# Variants of an antibody Fv designed against Psb28

The target was the photosystem II reaction center Psb28 protein from Synechocystis sp.

Target sequence: AEIQFSKGVAETVVPEVRLSKSKNGQSGMAKFYFLEPTILAKESTDDITGMYLIDDEGEIITREVKGKFINGRPTAIEATVILNSQPEWDRFMRFMERYGAENGLGFSKSE

Starting Fv, numbered sequentially along each chain: VH: QVQLVQSGAEVKKPGASVKVSCKASGYTFTNFYINWVRQAPGQGLEWMGDINTKTGKTQYDKKFQGRVTMTRDTSISTAYMELSRLRSDDTAVYYCARSFRFPNFNFGMDVWGQGTTVTVSS VL: DIQMTQSPSFLSASVGDRVTITCRASQGIDFALAWYQQKPEKAPKRLIYAATVLSSGVPSRFSGSGSGTEFTLTISSLQPEDFATYYCQQTKSYPLTFGQGTKLEIK

All structures and binding outcomes described here were predicted computationally rather than measured.

## 1. Heavy-chain K54→W and light-chain V53→W

In the variant with heavy-chain K54→W and light-chain V53→W, predicted recognition of the target was about unchanged. Heavy-chain position 54 moved from target F107 to K109, while light-chain W53 lay against target D90 and M93, as valine had. The pose shifted, and heavy-chain N31 lost its contacts with target A101 and G104. The starting design remained the current lead.

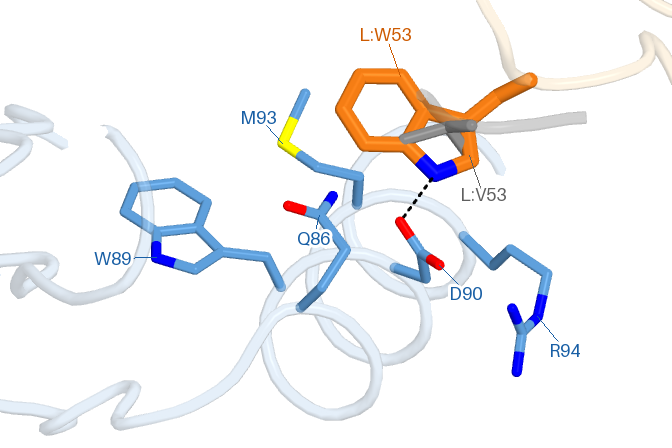
Light-chain V53→W beside target D90, M93 and R94, with the old side chain in gray, the new one in orange and target residues in blue. Here and below, any dashes link polar atoms that lie close in one sampled model; the discussion ignores those that don't recur across predictions.

## 2. Heavy-chain F102→M

The predicted outcome of heavy-chain F102→M for target engagement was an improvement. Both side chains at this CDR-H3 position touched target V17, L19, M96 and L105. With the partners unchanged, flexible methionine may simply have fitted this hydrophobic patch better than a rigid ring. The variant became the current lead.

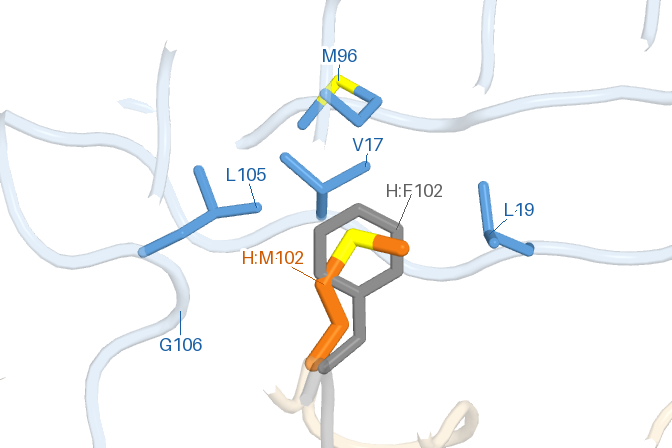
Heavy-chain F102→M among target V17, L19, M96 and L105.

## 3. Heavy-chain D110→G and light-chain T52→S

The pairing of heavy-chain D110→G and light-chain T52→S was computed to be affinity-reducing. Glycine removed a negative charge near target E97 but made no stable contact. Light-chain S52 kept threonine's hydrogen bond to target Q86 and lost the one to D90, while heavy-chain F107 and light-chain Y49 no longer rested against target E97. Glycine may have loosened CDR-H3, although this variant could not separate the edits. Neither was kept.

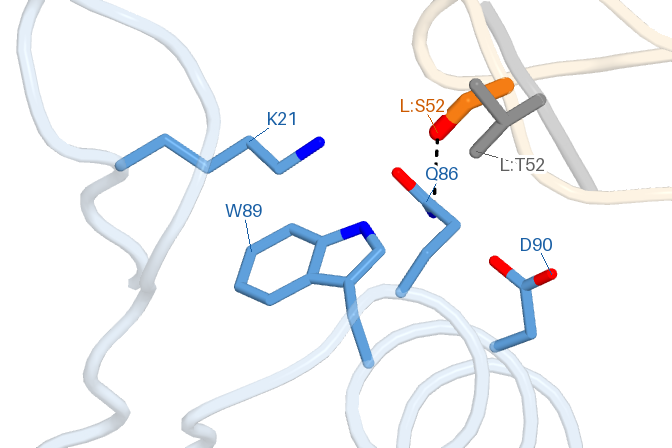
Light-chain T52→S near target Q86, W89 and D90.

## 4. Heavy-chain T55→S and K57→N

With heavy-chain T55→S and K57→N, the binder was predicted to grip the target about as well as the current lead. These CDR-H2 positions had made little or no contact, and both new residues hydrogen-bonded to the backbone of target E111. Bonds to a terminal, probably mobile residue may be worth little. The pair was not adopted.

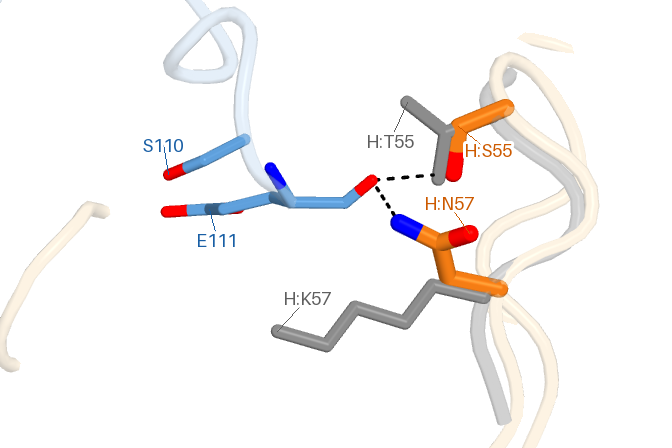
Heavy-chain T55→S and K57→N beside target S110 and E111.

## 5. Heavy-chain N31→S

The binder bearing heavy-chain N31→S was predicted to stick to the target worse than the current lead. In CDR-H1, serine still touched target G104 but lacked asparagine's hydrogen bond to the A101 backbone. Light-chain F31 also lost contact with target W89. The smaller side chain may have covered the end of the target helix less well, and N31 was retained.

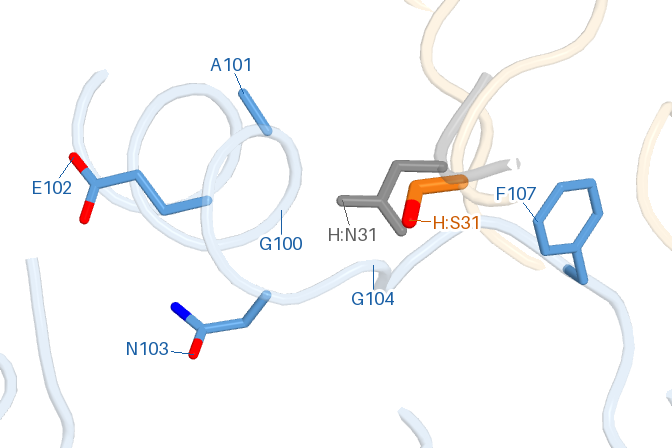
Heavy-chain N31→S near target A101, N103 and G104.

## 6. Heavy-chain F105→M

In the heavy-chain F105→M variant, modelled recognition of the target was intact. Phenylalanine in CDR-H3 had spanned target L19 and M93, whereas methionine reached only L19. Heavy-chain N52 and T55 gained hydrogen bonds to the target E111 backbone. Another sizeable hydrophobic residue appeared tolerable here, but the current lead stood.

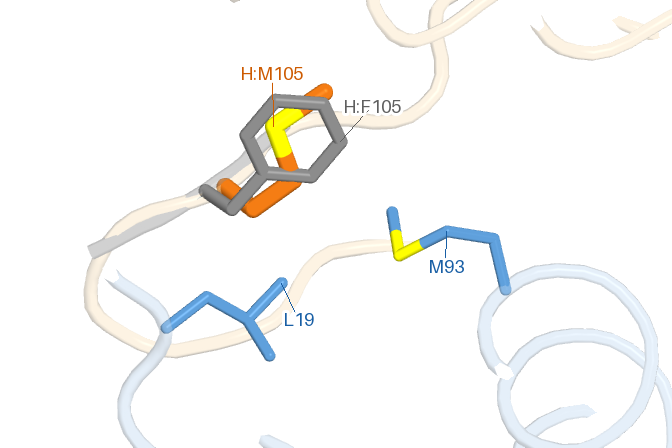
Heavy-chain F105→M with target L19 and M93.

## 7. Heavy-chain F105→M and F107→V

For heavy-chain F105→M with F107→V, the computed outcome was a loss of engagement. The two rings had together covered target L19, M93 and E97, but their replacements only grazed L19 and M93. Heavy-chain F100 and M102 also lost contact with target L105. Because F105→M alone was neutral, the short valine probably caused the loss, by itself or in combination with methionine. Both rings were retained.

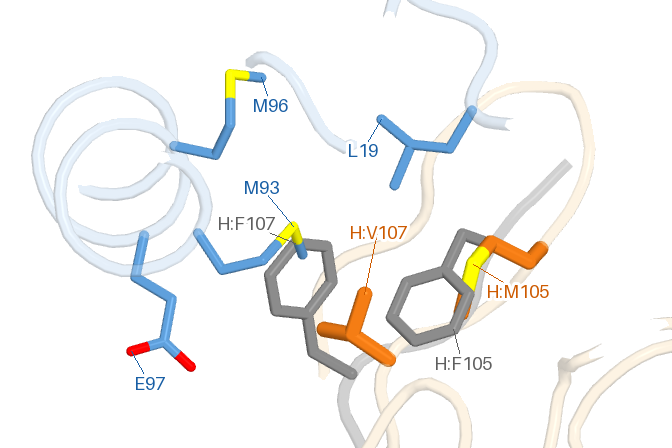
Heavy-chain F105→M and F107→V near target L19, M93, M96 and E97.

## 8. Heavy-chain R101→K

Heavy-chain R101→K was classed as affinity-neutral in the predictions. Arginine had only brushed target L105, and lysine made similarly faint contact with L105 and G106. The edit preserved the positive charge at a CDR-H3 position that hardly met the target, which probably explained the result. It was not carried forward.

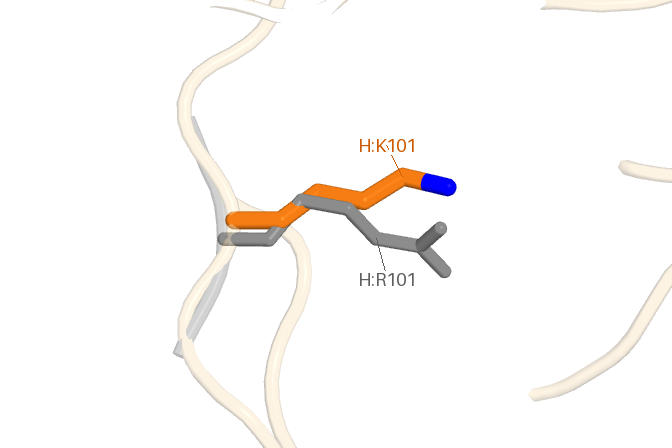
Heavy-chain R101→K, with no target residue near enough to be drawn.

## 9. Light-chain T52→S

With light-chain T52→S alone, the binder's predicted grip was about the same. Serine gave up threonine's packing against target Q86 but kept the hydrogen bonds to both Q86 and D90, suggesting that a hydroxyl sufficed at this CDR-L2 position. The loss in variant 3 therefore pointed to heavy-chain D110→G or to the combination. The current lead was unchanged.

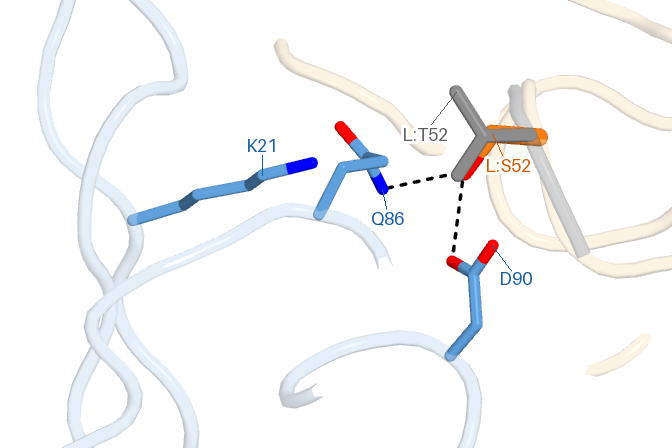
Light-chain T52→S beside target K21, Q86 and D90.

## 10. Heavy-chain F32→I

The binder bearing heavy-chain F32→I was expected to hold the target about as well as the current lead. Phenylalanine in CDR-H1 had rested on target A101, while isoleucine only skimmed G104, L105 and G106. Heavy-chain N31 lost its contacts, but heavy-chain Y27 engaged target A101 and E102, possibly compensating. The edit was set aside.

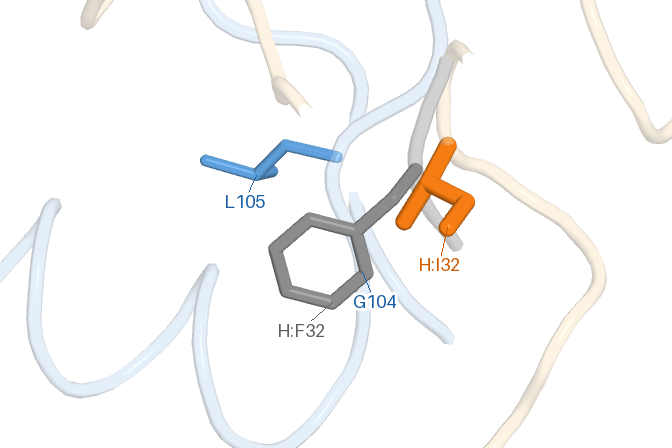
Heavy-chain F32→I near target G104 and L105, with the old binder overlaid on the new pose.

## 11. Heavy-chain F105→L and light-chain T52→L

In the variant with heavy-chain F105→L and light-chain T52→L, predicted recognition was far poorer. Heavy-chain L105 preserved the contacts with target L19 and M93. Light-chain L52 still touched target Q86 but could not hydrogen-bond to it or to D90. Placing a nonpolar group against these polar residues was the likelier cause, although neither edit was tested alone. Both were dropped.

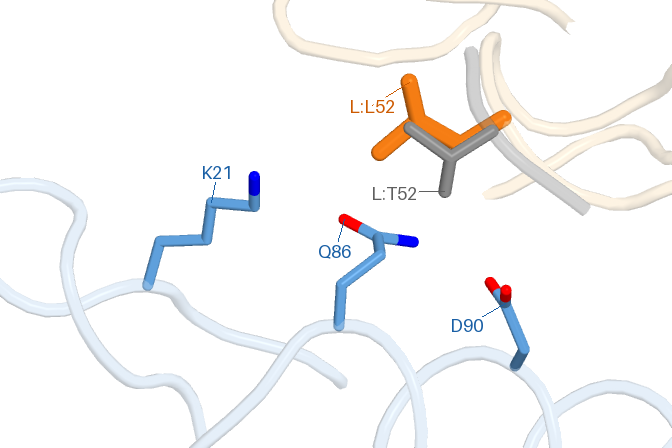
Light-chain T52→L beside target K21, Q86 and D90.

## 12. Light-chain Y49→W

The modelled outcome of light-chain Y49→W was essentially no change in engagement. At this framework position, tryptophan stayed against target E97 and added M93, but lacked tyrosine's hydrogen bond to E97. CDR-H3 also gave up contacts, including the bond from heavy-chain N104 to the target L19 backbone. Gains and losses may have balanced, and Y49 was retained.

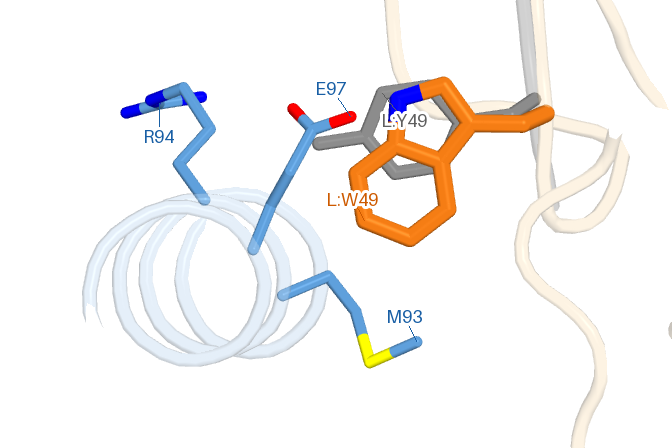
Light-chain Y49→W with target M93, R94 and E97.

## 13. Heavy-chain T55→S and P103→Y

Heavy-chain T55→S with P103→Y was computed to be slightly affinity-enhancing. Proline had only grazed target V17 and G106, whereas tyrosine lay against E16, R18 and S108, a polar surface suited to a hydroxyl-bearing ring. Heavy-chain position 55 lost its faint contact with target E111. Tyrosine was the more plausible contributor, though it was not isolated. Both edits entered the current lead.

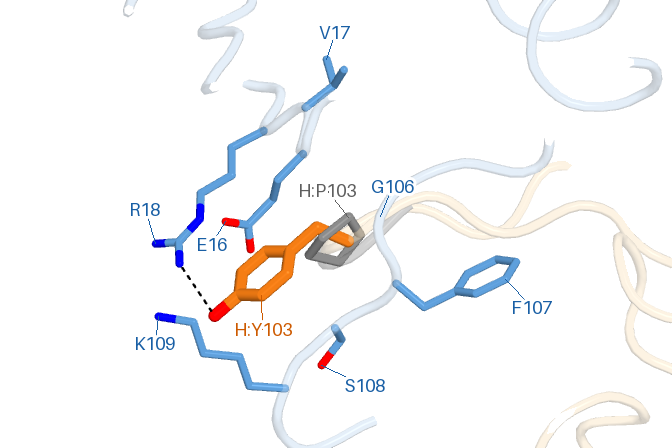
Heavy-chain P103→Y near target E16, V17, R18 and S108.

## 14. Heavy-chain N31→L

With heavy-chain N31→L, the binder was predicted to grip the target about the same. Leucine lost the hydrogen bond to the target A101 backbone but touched N103 as well as G104, and heavy-chain K54 gained a salt bridge to target E111. Comparison with serine in variant 5 suggested that the bond was dispensable when a larger side chain supplied extra packing. The edit was not kept.

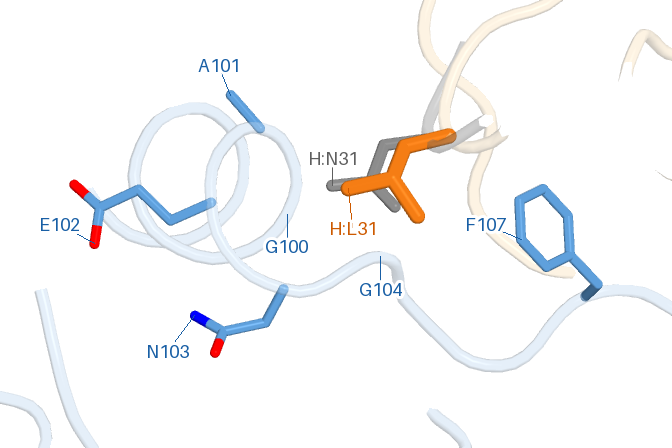
Heavy-chain N31→L near target A101, N103 and G104.

## 15. Heavy-chain F100→L and light-chain A32→S

The binder bearing heavy-chain F100→L and light-chain A32→S was predicted to stick to the target better than the current lead. Leucine in CDR-H3 kept contact with target E97 and G100 but not L105. Heavy-chain F107 gained target M96, and heavy-chain Y103 lost target S108. Light-chain position 32, in CDR-L1, had no stable target contact before or after. The contacts did not clearly explain the gain, and neither edit could be credited alone. Both were carried forward.

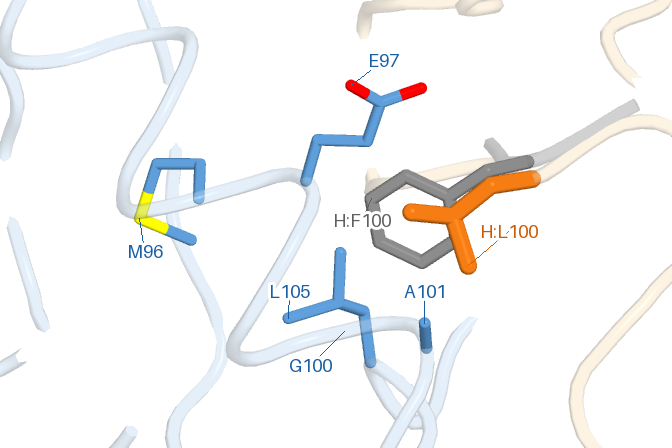
Heavy-chain F100→L among target M96, E97, G100 and L105.

## Final design and what the target favors

Variant 15 was the best overall, with predicted binding far better than that of the starting design. It carried heavy-chain T55→S, F100→L, F102→M and P103→Y, together with light-chain A32→S.

Final Fv: VH: QVQLVQSGAEVKKPGASVKVSCKASGYTFTNFYINWVRQAPGQGLEWMGDINTKSGKTQYDKKFQGRVTMTRDTSISTAYMELSRLRSDDTAVYYCARSLRMYNFNFGMDVWGQGTTVTVSS VL: DIQMTQSPSFLSASVGDRVTITCRASQGIDFSLAWYQQKPEKAPKRLIYAATVLSSGVPSRFSGSGSGTEFTLTISSLQPEDFATYYCQQTKSYPLTFGQGTKLEIK

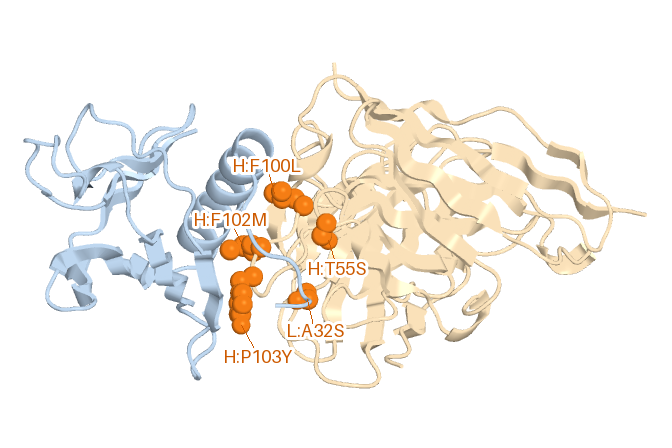
The final complex, with the target in pale blue, the binder in pale orange and side chains that differ from the start as orange spheres.

The predictions favored a hydrophobic CDR-H3 over target V17, L19, M93, M96 and L105. On the heavy chain, this meant methionine at 102, phenylalanine or methionine at 105, and phenylalanine at 107. Heavy-chain L100 against the target helix and Y103 against target E16 and R18 were also favored, though each was tested only alongside another edit.

Around this core, the favored designs kept polar partners. Light-chain T52, for which serine could substitute, offered a hydroxyl to target Q86 and D90, and light-chain R46 and Y49 engaged target E97. At heavy-chain 31, asparagine or leucine was preferred to serine.

The predictions disfavored shrinking heavy-chain F105 and F107 together, as well as the paired edits containing heavy-chain D110→G or, most strongly, light-chain T52→L. Extra hydrogen bonds to the target's terminal E111 brought no evident predicted benefit.